# Fitting a minibinder to a bacterial STAS domain

A methionine on one helix of this bacterial STAS domain-containing protein offers a binder a flexible, greasy side chain to gather around. The starting design, a 66-residue minibinder, meets it with three strands and lays a helix alongside.

Target sequence: MENKNFTLNFKTSGTVTIVEFSGYLAAGVTERLVPEVESRLVQGCRNFLFDFRGVTMLESAAVAGILSTTEKIVDERQGYLAFCNLNDVSQRVLEMVGVFLYAGCFDTAEEAIAEMTD

Starting binder sequence: MELEEALREIRRRYGDNRVPLSFDDPEAARAVERRLRKLAAADPDRSFYVLRDEDGNPVLVMARRN

The two are predicted to dock like this:
């Protein structure tokens, strides 16, 4: 088994599916994230919040999964995706690869949820 | 070396407005390359580079003018 020091926790606030990321995000994150988000999309979920409060590291392989998931939510299923609690490095990486052309970016989960439930 | 020289030139030109992404999985690298190439084609302030490290693995760099 690969040495993966990360967690993903899925929960719901109203119509918002919250994915809480924690730890060291590498290729293992992509292997879990993509199918678990696809499952919720198939179930009809359309509003996703990726909460990065616990994230310490964001490797290229995880960025690949995040880009793929963004495309599936926003482009393929016409849903909405937002991020919150990004550290400066993660925010710069995601901004530079164009994620925020398609997804929202908020300081806190509370701000994001308020916007997504108006 | 060629990668380090390329990265120095990109840093000289763009400063901190660059993000290098190193891959050891060519399938993941190709997927990200496709997306970044499309992004750079649509945004004249962006420059996209495909470089290789010493092992031949892709290093993708997105950079942006200030």
């Amino acid at each position: 088994m690969e040495n993966k020091n990360f967690t993903l926790n899925f929960k719901t606030s109203g119509t918002v599916t919250i994915v809480e990321f924690s730890g060291y995000l590498a290729a293992g994150v992509t292997e879990r994230l993509v199918p678990e988000v696809e499952s919720r999309l198939v179930q009809g979920c359309r509003n996703f919040l990726f909460d990065f409060r616990g994230v310490t590291m964001l490797e290229s392989a995880a960025v690949a999964g995040i880009l793929s998931t963004t495309e599936k939510i926003v482009d393929e299923r016409q849903g909405y995706l937002a991020f919150c609690n990004l550290n400066d490095v993660s925010q710069r990486v995601l901004e530079m690869v164009g994620v925020f052309l398609y997804a929202g970016c908020f300081d806190t989960a509370e701000e994001a949820i308020a916007e997504m439930t108006d | 070396m060629e990668l380090e020289e390329a990265l120095r030139e990109i840093r000289r030109r763009y400063g901190d407005n660059r993000v290098p992404l190193s891959f050891d999985d060519p399938e993941a690298a190709r997927a990200v390359e496709r997306r970044l190439r499309k992004l750079a084609a649509a945004d004249p302030d962006r420059s996209f580079y495909v470089l290789r490290d010493e092992d031949g693995n892709p290093v993708l760099v997105m950079a942006r003018r200030n």

That methionine is target M96, contacted by binder V19, R46, M62 and R64. The binder's second helix covers target A64, L67 and V97, while binder residues 21 to 23 rest against target S60.

All structures and substitution effects here are inferred from computer predictions, not measured. Each candidate is made from, and compared with, the working design, the best one so far.

## L21I and M62L

The predicted effect of L21I with M62L is strongly negative. Binder L21, on the first strand, lies against target S60, and M62, on the third, against target M96. Both substitutions stay hydrophobic, yet the candidate has no reliable placement on the target. Shape may matter at either position.

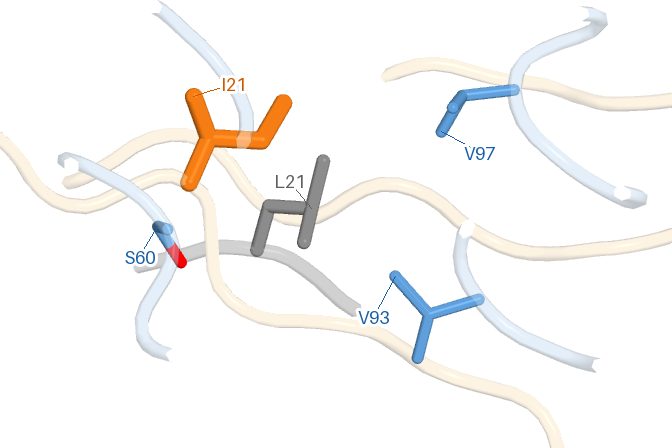
L21I overlaid on the working design's pose, with the old side chain gray, the new one orange, and target S60, V93 and V97 blue. Only one of the repeated predictions is pictured each time, with dashes for its possible hydrogen bonds; a bond that most other predictions lack is treated as absent in the text.

## F23I and R35K

With F23I and R35K, predicted affinity decreases sharply. The binder's loop residue F23 touches target S60, while R35, on the second helix, lies along target L67 and S68 and forms a salt bridge with E71. Lysine keeps the charge with less reach, and isoleucine gives up the ring, but the new pose is too uncertain to show which matters.

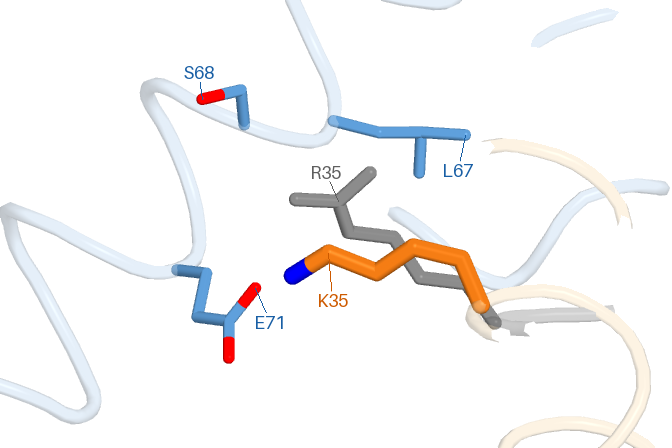
R35K overlaid on the working design's pose, beside target L67, S68 and E71.

## F23H and V32A

F23H with V32A comes out far behind in the prediction. Binder V32 nestles against target A64 and L67, a nonpolar patch that alanine would probably underfill. Histidine also puts a more polar ring beside target S60. Either could contribute, and no dependable pose emerges.

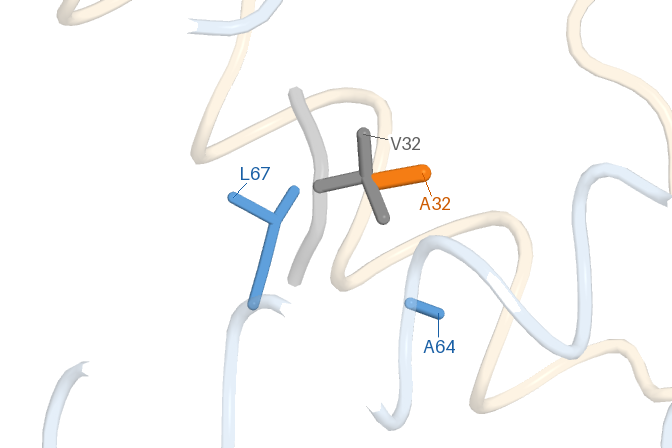
V32A overlaid on the working design's pose, beside target A64 and L67.

## R34D, R46M and A63I

Together, R34D, R46M and A63I have a large negative predicted effect. Binder R46, on the second strand, hydrogen bonds to the backbone of target M96, which a methionine side chain cannot do. That loss is a plausible cause, since binder R34 has no consistent contact and A63 only grazes M96. Without a trustworthy pose, though, the charge reversal and added bulk remain suspects.

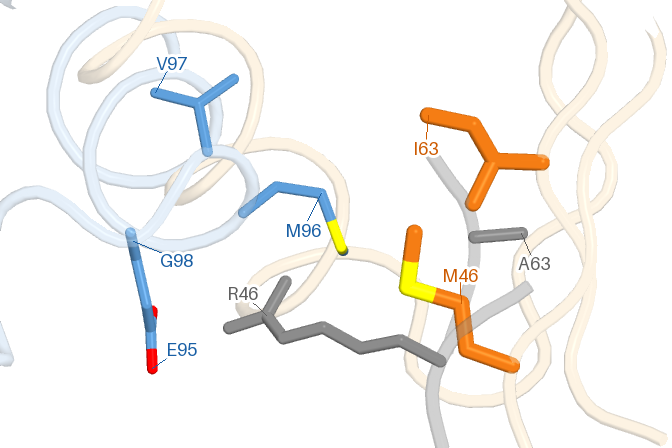
R46M and A63I overlaid on the working design's pose, near target E95, M96, V97 and G98.

## V32F and R35H

Predicted affinity decreases steeply with V32F and R35H, and the binder's placement becomes uncertain. Phenylalanine may crowd the space valine occupies against target A64 and L67. Histidine, short and mostly neutral, is unlikely to reproduce arginine's salt bridge to target E71.

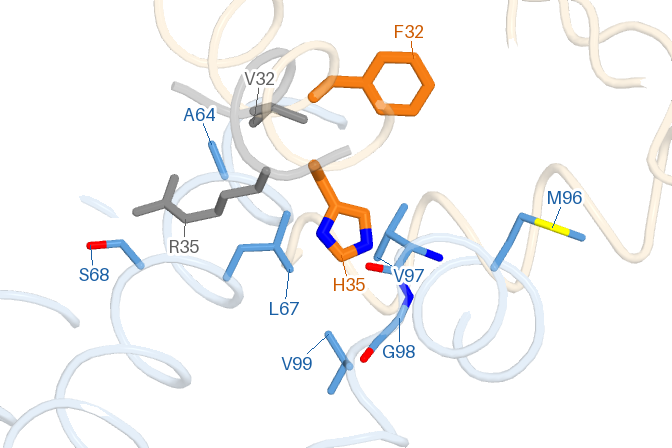
V32F and R35H overlaid on the working design's pose, near target A64, L67, S68 and V97.

## R18Y, S22P and M62I

R18Y, S22P and M62I come out ahead in the prediction, and all three enter the working design. On the first strand, R18 only brushes target M96, whereas Y18 hydrogen bonds through its backbone to target R92. P22 keeps serine's backbone bond to target S60, and I62 stays against M96. Elsewhere, binder L39 gains contact with target G98, and R46 gains a bond to the backbone of target E95.

Proline restricts the backbone and isoleucine is less flexible than methionine, so a firmer binding surface may be the benefit. No single substitution can take the credit.

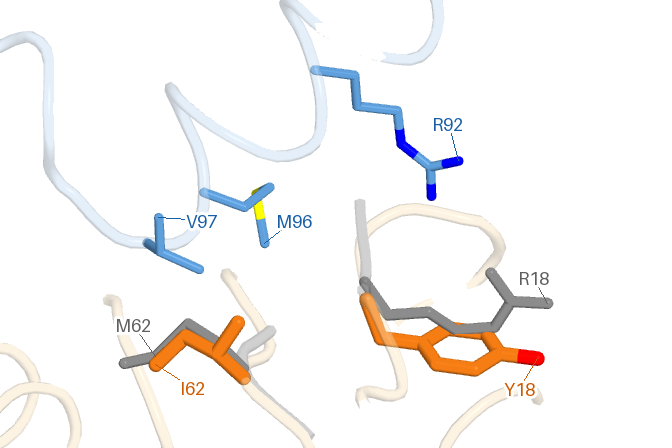
M62I and R18Y with target R92, M96 and V97.

## R35K, R46E and I62L

For R35K, R46E and I62L, the predicted effect is heavily negative, with no convincing pose. Binder R46 donates hydrogen bonds to the backbone of target E95 and M96. Glutamate cannot do this and may be repelled by E95. The other substitutions could also disturb the salt bridge to target E71 and the fit against M96.

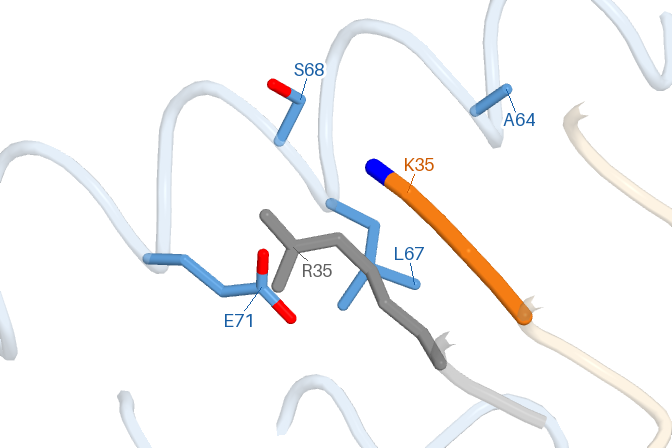
R35K with target A64, L67, S68 and E71.

## D16N, F23V and R35W

The candidate carrying D16N, F23V and R35W falls far behind in the prediction. W35 keeps contact with target L67, reaches Y102 and bonds to the backbone of V97, but gives up the E71 salt bridge. In the binder's loops, V23 loses steady contact with target S60, and N16 loses the backbone bond to target R92, as does nearby Y18. These losses apparently outweigh whatever tryptophan adds.

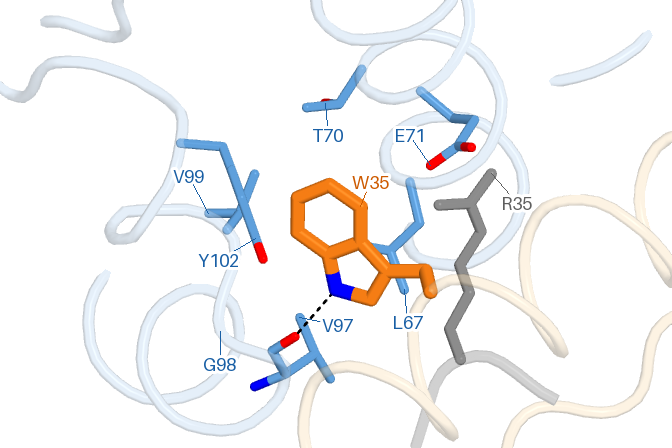
R35W with target L67, E71, V97 and Y102.

## R35Q, I62M and A63G

R35Q, I62M and A63G greatly decrease predicted affinity and leave the pose unresolved. Glutamine removes the charge that pairs with target E71, and methionine restores the starting side chain against target M96. Binder A63 hardly meets the target, but glycine often destabilizes strands, so part of the cost could lie in the binder's own fold.

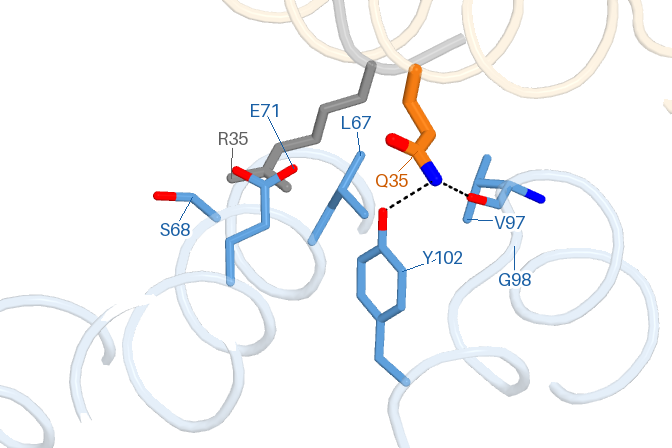
R35Q with target L67, S68, E71 and V97.

## L21Y, I62V and R64K

The prediction puts L21Y, I62V and R64K far behind. Tyrosine may be too bulky for leucine's place beside target S60, while the other substitutions shorten third-strand side chains that lean on target M96. No reliable pose is available to check either idea.

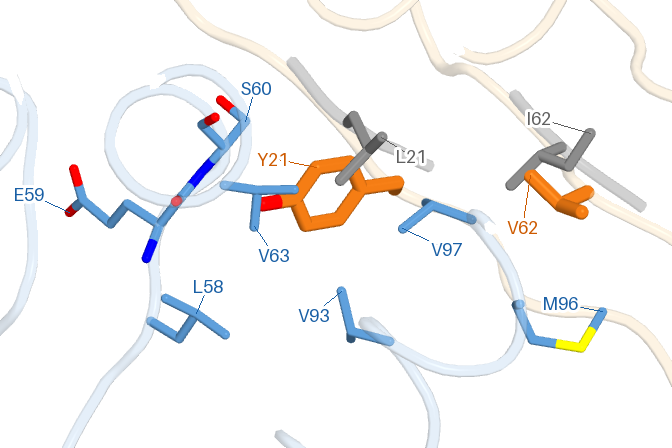
L21Y and I62V with target S60, V63, V93, M96 and V97.

## A31I and R35Q

Predicted affinity increases with A31I and R35Q, and both join the working design. On the second helix, A31 has no consistent contact, but the larger I31 reaches target A64. Q35 stays against target L67 and trades the E71 salt bridge for a hydrogen bond to the backbone of V97. Binder R46 loses its bond to target E95.

Extra nonpolar contact and a well-placed amide may together explain the gain. R35Q also appears in the much poorer candidate with I62M and A63G, which suggests that its companions matter.

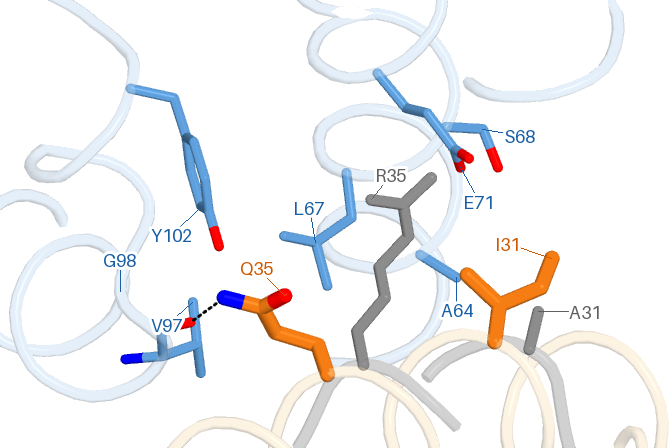
A31I and R35Q with target A64, L67, E71 and V97.

## V19I, A28D and K38R

V19I, A28D and K38R leave predicted affinity about level, so the working design stands. On the first strand, I19 adds target V93 to valine's contact with M96. On the second helix, glancing contacts become closer ones, with D28 against target A64 and R38 hydrogen bonded to Y102. The contacts do not explain why no gain follows.

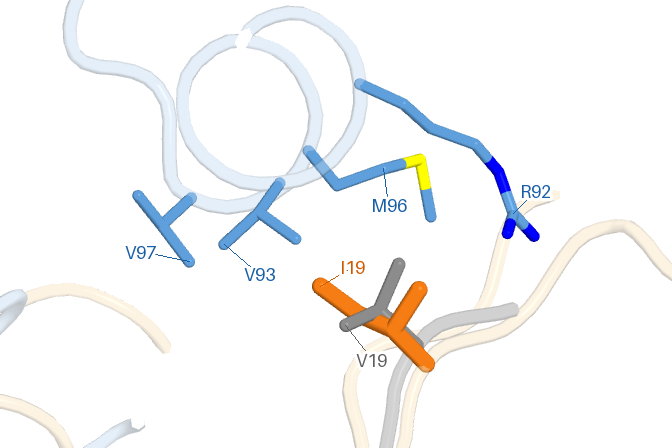
V19I with target R92, V93, M96 and V97.

## Q35F, L39W and A63F

Combining Q35F, L39W and A63F has a strongly negative predicted effect. F35 touches target L67, E71 and V99 but cannot make glutamine's bond to the V97 backbone. A helical turn along, W39 keeps target G98 and loses V97, while F63, like alanine, only skims M96. Binder K38 gains salt bridges to target E71 and D75, and V19 reaches R92, but the loosened hold on V97 may count for more.

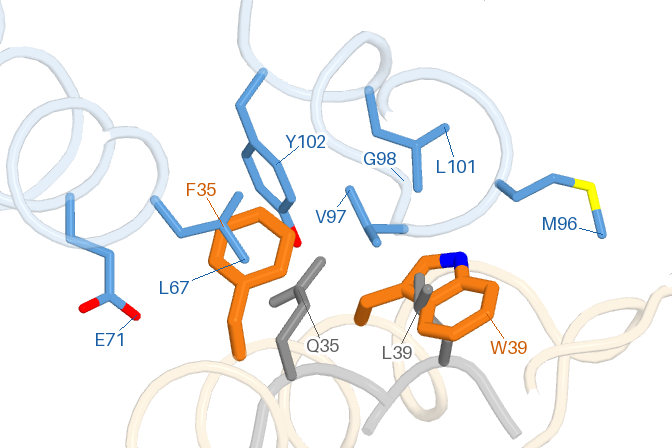
Q35F and L39W with target L67, E71, V97 and G98.

## V19I, K38R and R64K

The predicted effect of V19I, K38R and R64K is roughly neutral, and none is kept. I19 extends from target M96 to R92 and V93, while R38, like lysine, scarcely reaches Y102. Binder R64 now forms a salt bridge with target E95 in the working design, and K64 loses it. Either that bridge contributes little or the added packing offsets its loss.

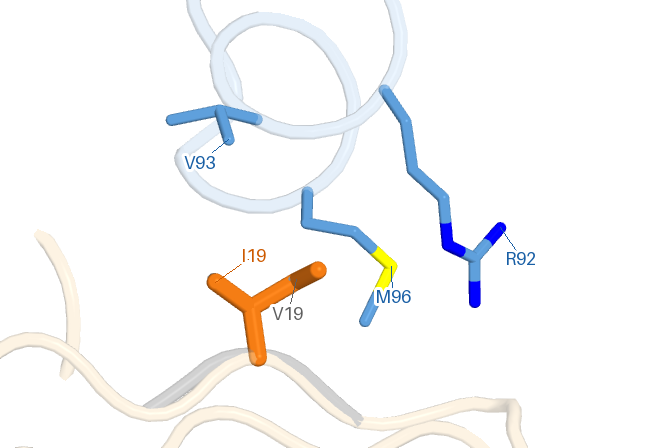
V19I with target R92, V93 and M96.

## Y18L, L21S and F23Q

Y18L, L21S and F23Q bring a large decrease in predicted affinity, with no credible pose. Binder Y18 by now only brushes target R92 and M96. The likelier cause is that L21 and F23, the hydrophobic pair against target S60, both become polar.

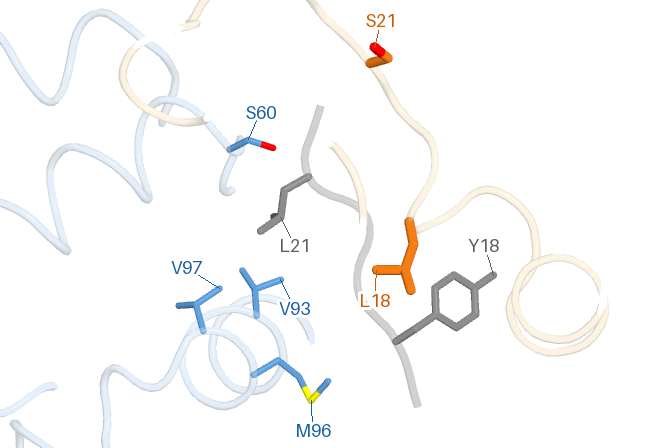
Y18L and L21S overlaid on the working design's pose, near target S60, V93, M96 and V97.

## D16E and N17F

D16E with N17F lands far behind in the prediction. In this binder loop, D16 bonds through its backbone to target R92, and N17 lightly touches R92 and M96. Aspartate and asparagine both suit tight turns, so replacing them may reshape the loop, though the resulting complex is too uncertain to confirm it.

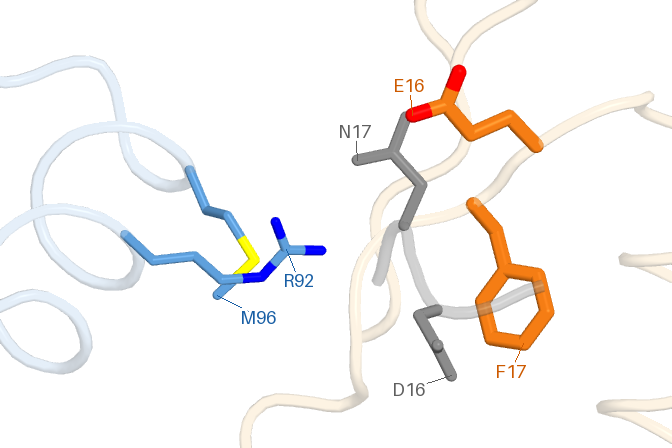
D16E and N17F with target R92 and M96.

## P22S and L39Y

With P22S and L39Y, the predicted effect is sharply negative. S22 retains the backbone bond to target S60, and Y39 keeps target V97 and G98 while adding Y102. Binder Q35, however, switches its hydrogen bond from the V97 backbone to target E71, and K38 pairs with E71 and D75. The resemblance to the L39W candidate suggests that a large ring here shifts the helix's contacts, although losing proline's rigidity may also matter.

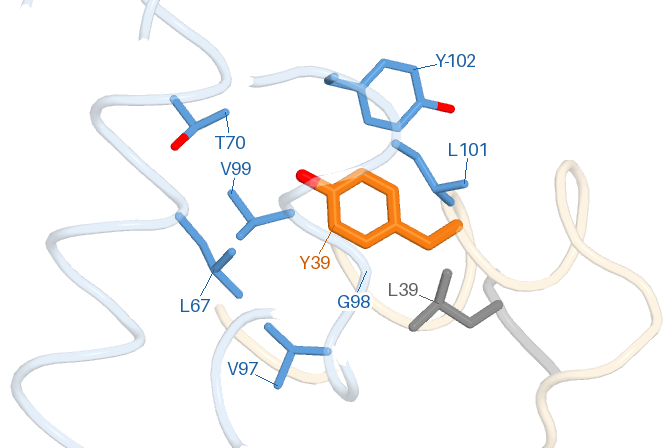
L39Y with target L67, V97, G98 and Y102.

## The design with R18Y, S22P, A31I, R35Q and M62I

The best design overall carries these five substitutions. It comes out ahead of the start in the prediction, and its interface is modelled with confidence.

Final binder sequence: MELEEALREIRRRYGDNYVPLPFDDPEAARIVERQLRKLAAADPDRSFYVLRDEDGNPVLVIARRN

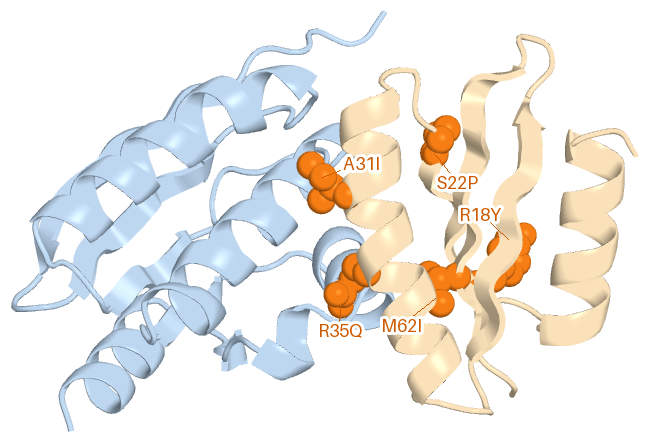
The final complex, with the target pale blue, the binder pale orange, and side chains that differ from the start as orange spheres.

## What this target wants from a binder

The predictions favor medium-sized aliphatic side chains over the target's nonpolar surface: binder V19 and I62 on target M96, L36 and L39 on V97, and I31 and V32 around A64. Isoleucine is also tolerated at position 19. Beside target S60, they favor keeping the hydrophobic L21 and F23 on either side of P22.

The favored hydrogen bonds involve backbone atoms. Binder D16 and P22 use their own backbones to reach target R92 and S60, while the donor side chains of R46 and Q35 reach the backbone of target M96 and V97. Salt bridges look more negotiable. Target E71 pairs with binder R35 at the start and R34 at the end, and one candidate gives up the bridge from R64 to target E95 with little net change.

The predictions argue against aromatic rings at binder positions 32, 35 and 39, polar replacements at 21 and 23, removing the donor at 46, and altering the loop at 16 and 17. Each warning rests on substitutions made in combination, so it is a pattern rather than a verdict on one residue. Across these candidates, preserving the fit around target M96, V97 and S60 appears to matter more than adding contacts at the edges.